The target is the 3'-5' exonuclease domain of ribonuclease D from Musicola paradisiaca.

Target sequence: YQLITTDDGLSEVCSQARRMPQVALDTEFVRTRTYYPQLGLIQLFDGERLSLIDPLSITVWQPFCDLLLDPAVTKYLHAGSEDLEVFLNAFGLLPTPFVDTQILVAFLGKPLSYGFAALVADYMQVTLDKSESRTDWLARPLSEKQCQYAAADVYYLLPMAIRLVEETT

Starting nanobody (VHH): EVQLVESGGGVVQPGGSLRLSCAASGSTLVIVRMYWYRQAAGIERELIATIRLTGNIEYVDSVKGRFTISRDNSENTMYLQMNSLRAEDTGLYYCAAKALTLTGTSDYWGQGTLVTVSS

The predicted pose of the binder on its target:
Amino acid sequence: YQLITTDDGLSEVCSQARRMPQVALDTEFVRTRTYYPQLGLIQLFDGERLSLIDPLSITVWQPFCDLLLDPAVTKYLHAGSEDLEVFLNAFGLLPTPFVDTQILVAFLGKPLSYGFAALVADYMQVTLDKSESRTDWLARPLSEKQCQYAAADVYYLLPMAIRLVEETT
Amino acid sequence: EVQLVESGGGVVQPGGSLRLSCAASGSTLVIVRMYWYRQAAGIERELIATIRLTGNIEYVDSVKGRFTISRDNSENTMYLQMNSLRAEDTGLYYCAAKALTLTGTSDYWGQGTLVTVSS
């Protein structure tokens, strides 16, 4: 993975991702004493580069918003209702086109609540480590364990999503 | 550790067809790119086709329109359909793969499969 902490870095990463037909996205956020989630991290895997985007260091978001709205790039999330809320709160927009792999799995006849870890174990034969799932994503610097945990979510999501789409067609 | 095994090589007449396979096994790593290389006698190995995890494909000009690369992500297998074969296509065909880890990349090579185009 690569940690992206500058506006120029974000612009470069988003430009590269827009050359790809599909990407995996995920977010980490904190919802302790606020009604709305506070965005702590954005993970992006375009099939070549895995980027951890630090929203606390970014001031120019237009390149990322352009990626979210790019009709040539499909965005995959798993159980993405909270991630969509985070994007709407932070940017006032939703990713389009968007595919939620939890919904896609339910269309294949699996339970609606089929968890991400269960799906990764089934499709990728990997047991995910969940030890960092409830850490403070607003604290800086992010630990190496936090970064590896967050990176794993999109690292496995993209190949799994591609396989799921192959099964529905 | 990823292991790559090629198959489908053989002897074929000019104008004929062959289908090569490359099966990847032995790892849970995400394979982000797969490649076909070929090596004719006395010549350095050349890249002829590339396919990415996301489906993007590139060919060298000498094989465009004759060869088709494809990838089955559920079987972790890549294919090369070779049509309209010529004598200059004779050589040892290698599969290669780039795997991504959370911290870096690793490259893997197959042993090769021989293709002979002769009358």
């Amino acid at each position: 993975y690569q940690l992206i902490t500058t506006d120029d870095g974000l612009s470069e990463v988003c430009s590269q991702a827009r050359r790809m037909p599909q990407v995996a996205l995920d977010t980490e956020f904190v919802r302790t004493r606020t009604y709305y989630p506070q965005l702590g991290l954005i993970q992006l895997f375009d099939g070549e580069r895995l980027s951890l985007i630090d929203p606390l260091s970014i001031t120019v978001w237009q390149p990322f918003c352009d990626l979210l709205l790019d009709p040539a790039v499909t965005k995959y999330l798993h159980a993405g209702s909270e991630d969509l809320e985070v994007f709407l709160n932070a940017f006032g927009l939703l990713p389009t086109p968007f595919v939620d792999t939890q919904i896609l799995v339910a269309f294949l006849g699996k339970p609606l609540s089929y968890g991400f870890a269960a799906l990764v174990a089934d499709y990728m034969q990997v047991t995910l480590d969940k030890s960092e799932s409830r850490t403070d994503w607003l604290a800086r610097p992010l630990s190496e364990k936090q970064c590896q945990y967050a990176a794993a979510d999109v690292y496995y999501l993209l190949p799994m999503a591609i396989r799921l789409v192959e099964e529905t067609t | 550790e990823v292991q790559l095994v090629e198959s489908g090589g053989g002897v074929v007449q000019p104008g004929g067809s062959l289908r090569l396979s490359c099966a990847a096994s032995g790892s849970t790593l995400v394979i982000v790119r797969m490649y076909w290389y070929r090596q004719a006698a006395g010549i350095e190995r050349e890249l002829i086709a590339t396919i990415r995890l996301t489906g993007n494909i590139e060919y060298v000009d000498s094989v465009k329109g004759r060869f088709t690369i494809s990838r089955d992500n559920s079987e972790n297998t890549m294919y090369l359909q070779m049509n309209s074969l010529r004598a200059e296509d004779t050589g040892l065909y290698y599969c290669a793969a780039k795997a991504l880890t959370l911290t870096g990349t690793s490259d893997y090579w197959g042993q090769g499969t021989l293709v002979t185009v002769s009358s």

The site on the target combines a helical surface around Y155, strand residues including Q22 and F45, and a loop bearing G47 and E48. Numbering is sequential along each chain, not by an antibody scheme. All structures and outcomes here come from computational prediction rather than measurement. Each variant carries edits to the parent, the best binder so far, and is compared with it.

## Variant 1

What do T28V in CDR1 and R52N in CDR2 do together?

Predicted affinity decreases sharply. In the parent, T28 rests against target V126 and R52 forms a salt bridge with target E48. Asparagine cannot supply that charge, but the variant has no reliable pose, so the cause is unresolved. Neither edit is kept.

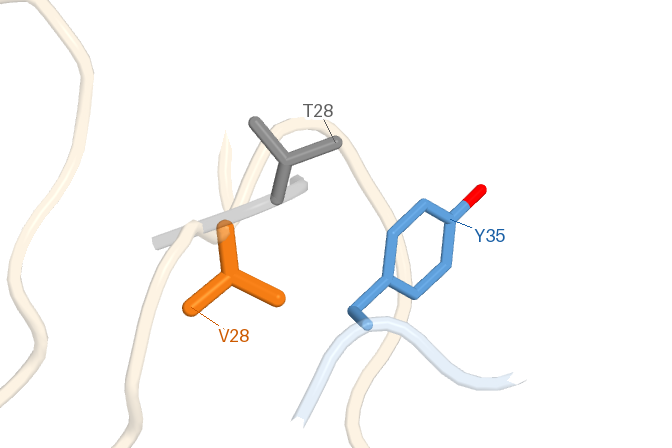
T28V near target Y35, with the old binder overlaid on the new pose, the old side chain gray, the new orange and the target blue. Here and below, any dashes link polar atoms that lie close in one sampled model; the description keeps to bonds found in a majority of the models.

## Variant 2

How does V32T in CDR1 fare alongside T103Q in CDR3?

The pair underperforms in silico and is dropped. Threonine lies against target G47 as valine does, and binder position 103 only grazes the target either way. A hydroxyl may suit the G47 contact poorly, though neither edit is tested alone.

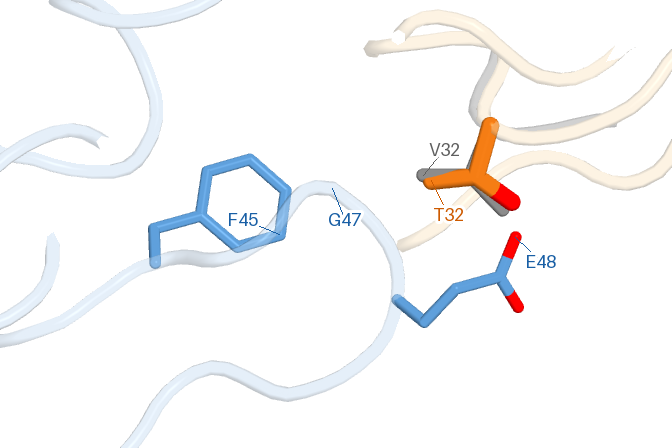
V32T beside target F45, G47 and E48.

## Variant 3

What follows from R33F in CDR1?

This edit is predicted to be severely damaging, so R33 stays. Phenylalanine still touches target E48 but cannot form arginine's salt bridge, which suggests that charge matters more here than bulk.

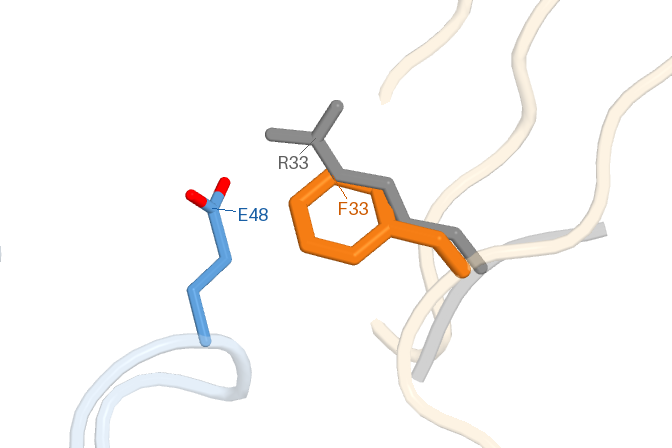
R33F with target E48.

## Variant 4

And what of R52Y in CDR2?

It is predicted to be tolerated, with essentially no change, and the parent stands. Tyrosine gives up the salt bridge but stays against target E48, while binder N73 gains contacts with target I162 and R163. Charge appears dispensable at position 52.

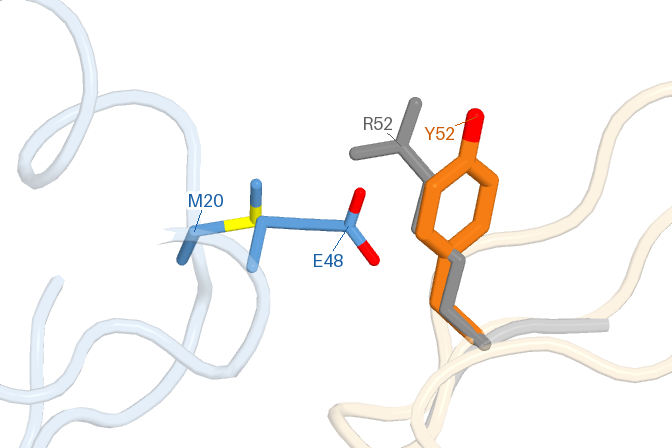
R52Y with target M20 and E48.

## Variant 5

What is the effect of L100Y in CDR3?

The variant is predicted to bind more weakly and is set aside. Leucine nestles against target F45 and Y155. Tyrosine keeps the backbone hydrogen bond to Y155 but trades that packing for contact with target E48 and a hydrogen bond to its backbone, apparently a poor exchange.

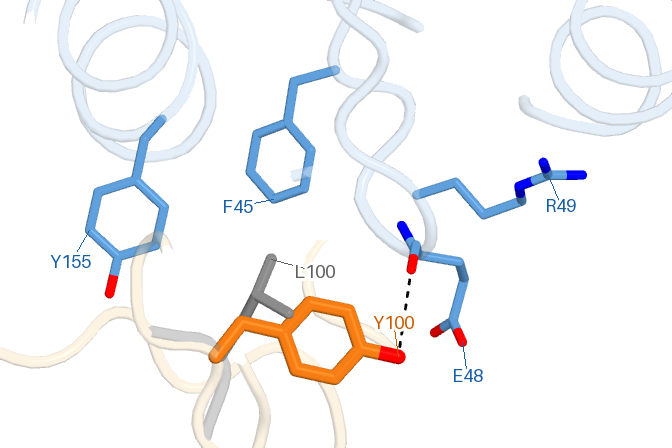
L100Y among target F45, E48, R49 and Y155.

## Variant 6

What happens with T54S in CDR2 plus L100N in CDR3?

Predicted affinity decreases greatly, and both edits are discarded. The backbone hydrogen bonds survive, but serine loses threonine's packing against target Q22. Asparagine gives up packing on target F45 and Y155 and bonds to the E48 backbone. Lost nonpolar contact at either position could be responsible.

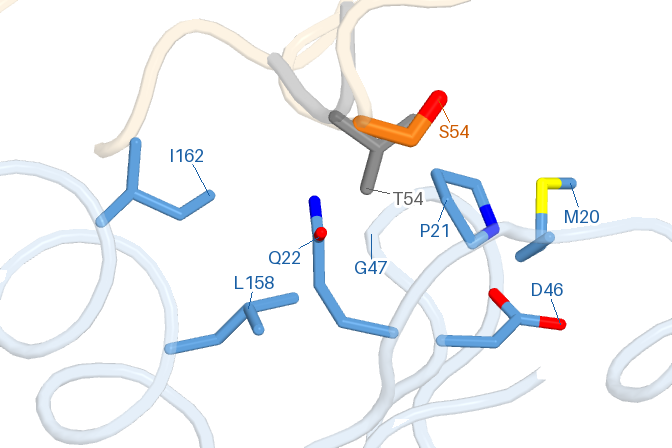
T54S with nearby target residues, including P21 and Q22.

## Variant 7

How does the binder respond to D107I in CDR3?

It underperforms in silico, so D107 remains. Neither side chain holds a lasting contact with the target, yet binder K98 replaces R33 as the salt-bridge partner of target E48. The cost may therefore be indirect.

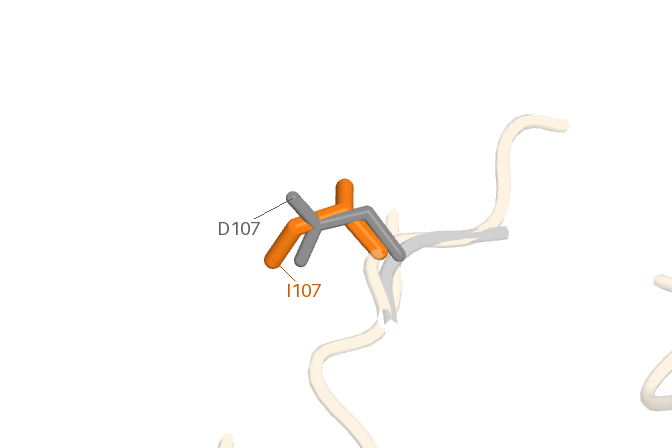
D107I, with no target residue close enough to draw.

## Variant 8

What comes of V32D in CDR1 with N56E in CDR2?

The combination is predicted to be highly damaging and is rejected. In the parent, V32 sits on target G47 and N56 brushes target R19, M20 and P21. The variant cannot be placed with confidence, so repulsion from acidic target residues such as E48 is only a possibility.

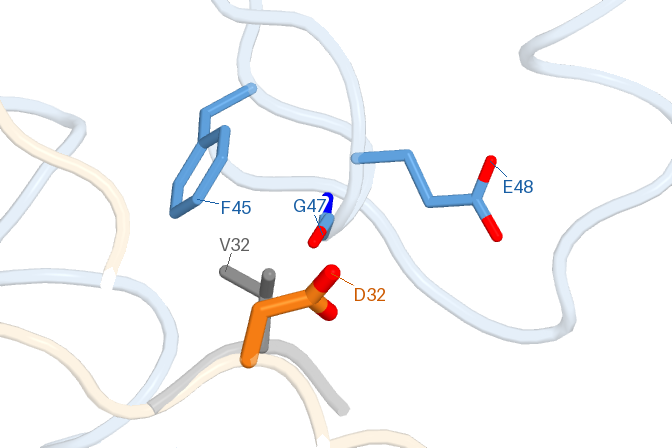
V32D with target F45, G47 and E48.

## Variant 9

How do L29F in CDR1 and L100M in CDR3 fare?

Predicted affinity increases, and this variant becomes the parent. Binder position 29 only skims target Y155 before and after. Methionine preserves leucine's contacts with target F45 and Y155 and also reaches L50, perhaps through its flexibility. Elsewhere, binder N56 gains a hydrogen bond to the backbone of target R19. Neither edit can be credited alone.

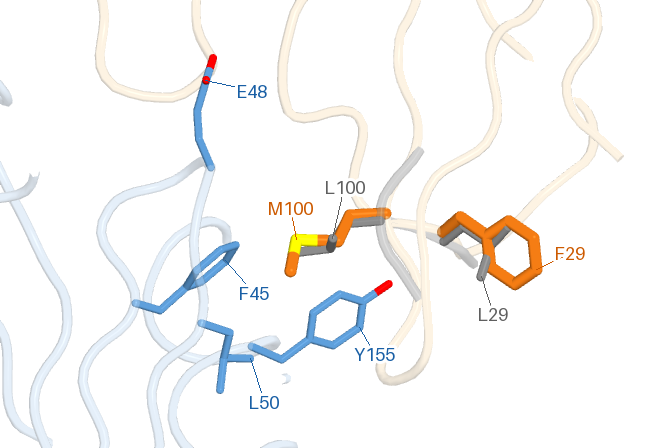
L100M and L29F with target F45, E48, L50 and Y155.

## Variant 10

What if V32I in CDR1 accompanies R52Y in CDR2?

The variant is predicted to bind slightly more tightly, and both edits carry forward. The larger isoleucine touches target E48 as well as G47. Tyrosine stays against E48 but loses arginine's salt bridge and its contact with target M20. R52Y alone is neutral in the earlier parent, which hints at a contribution from isoleucine without establishing it.

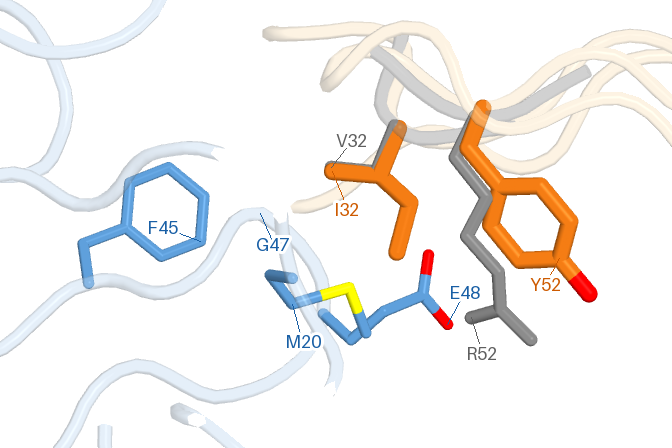
V32I and R52Y with target M20, F45, G47 and E48.

## Variant 11

What do G104T and T105S do in CDR3?

Together they narrowly outperform the parent in silico and are adopted. Neither position steadily engages the target, before or after. Binder L102 gains contact with target Q148 while I32 loses target E48, which does not clearly explain the gain.

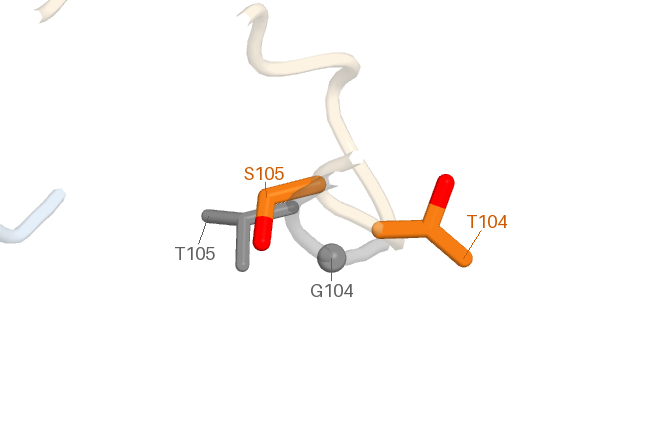
G104T and T105S, with no target residue in drawing range.

## Variant 12

How does N56W in CDR2 affect the design?

Predicted affinity decreases, and N56 is retained. Asparagine hydrogen-bonds to the backbone of target R19, whereas tryptophan finds no stable partner, and binder T54 stops packing against target Q22. The bulky ring may fit this edge of the site poorly.

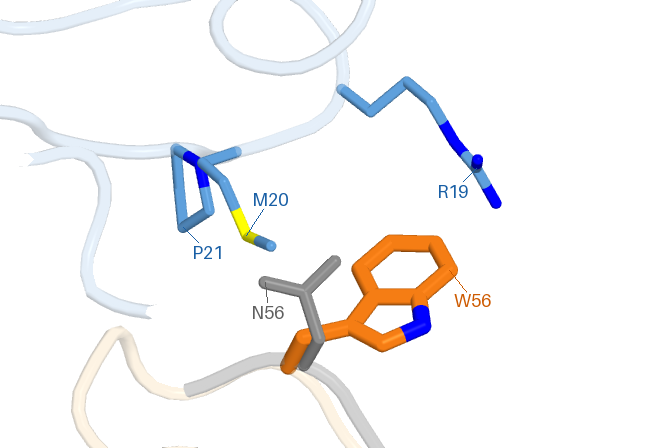
N56W beside target R19, M20 and P21.

## Variant 13

What results from A99Y in CDR3?

The edit is predicted to be slightly advantageous and joins the parent. Neither alanine nor tyrosine makes a persistent target contact, and neighbouring M100 loses its packing against target Y155. The contacts leave this result unexplained.

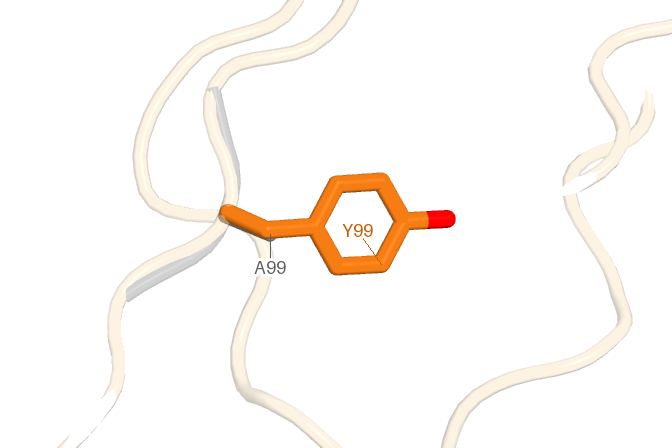
A99Y, with no target residue near enough to show.

## Variant 14

What about V30K in CDR1 with T54D in CDR2?

This variant is predicted to bind far more weakly, so the parent stands. There, V30 lies against target Y155 and P159, and T54 against target P21 and Q22. Burying charges in these spots is plausibly costly, but no dependable pose emerges to show it.

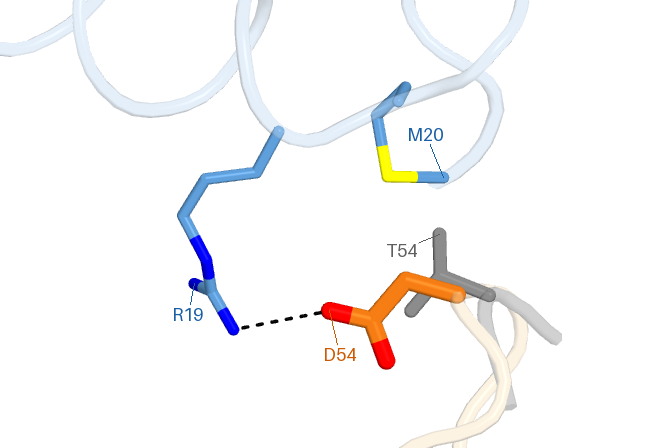
T54D near target R19 and M20, with the old binder overlaid on the new pose.

## Variant 15

How do Y52N in CDR2 and L102W in CDR3 turn out?

They underperform in silico by a wide margin and are not kept. Asparagine replaces tyrosine's packing against target E48 with a hydrogen bond. Tryptophan retains most of leucine's contacts but swaps target Q148 for Y156. Binder I32, R33 and N56 also lose contacts, suggesting a shifted interface that either edit could cause.

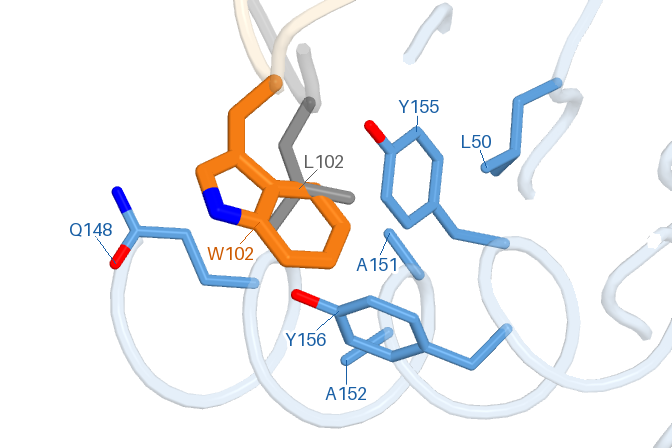
L102W among target L50, Q148, A151, A152, Y155 and Y156.

## What the target wants

The best design overall is variant 13, which carries L29F, V32I, R52Y, A99Y, L100M, G104T and T105S. It has a confidently modelled interface and is predicted to bind far more tightly than the starting nanobody.

Final sequence: EVQLVESGGGVVQPGGSLRLSCAASGSTFVIIRMYWYRQAAGIERELIATIYLTGNIEYVDSVKGRFTISRDNSENTMYLQMNSLRAEDTGLYYCAAKYMTLTTSSDYWGQGTLVTVSS

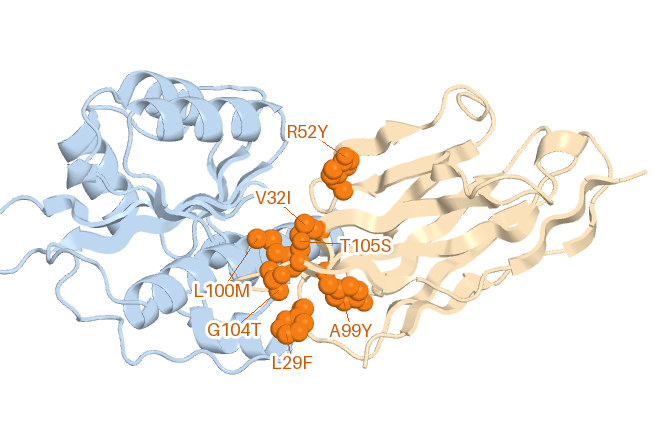
The final complex, with the target pale blue, the binder pale orange and side chains that differ from the start as orange spheres.

The predictions favor aliphatic binder side chains across the site: V30 on target Y155 and P159, I32 on G47, L53 on L158, P159 and I162, M100 on F45, and L102 on Q148, A151, A152 and Y155. Backbone hydrogen bonds tie binder V30 and M100 to target Y155, T54 to Q22, and L102 to Y1. Support for L53, which is never edited, comes from its contacts alone.

Among polar contacts, the predictions favor a positive charge at binder position 33 for target E48, and a small hydrogen-bonding residue at 56 for the backbone of target R19. Binder position 52 accepts arginine or tyrosine, both large enough to lie against E48.

Single edits argue against phenylalanine at binder position 33, tryptophan at 56, tyrosine at 100 and isoleucine at 107. Paired edits warn, less conclusively, against asparagine at 52 or 100, polar residues at 32, new charges at 30, 54 or 56, and tryptophan at 102.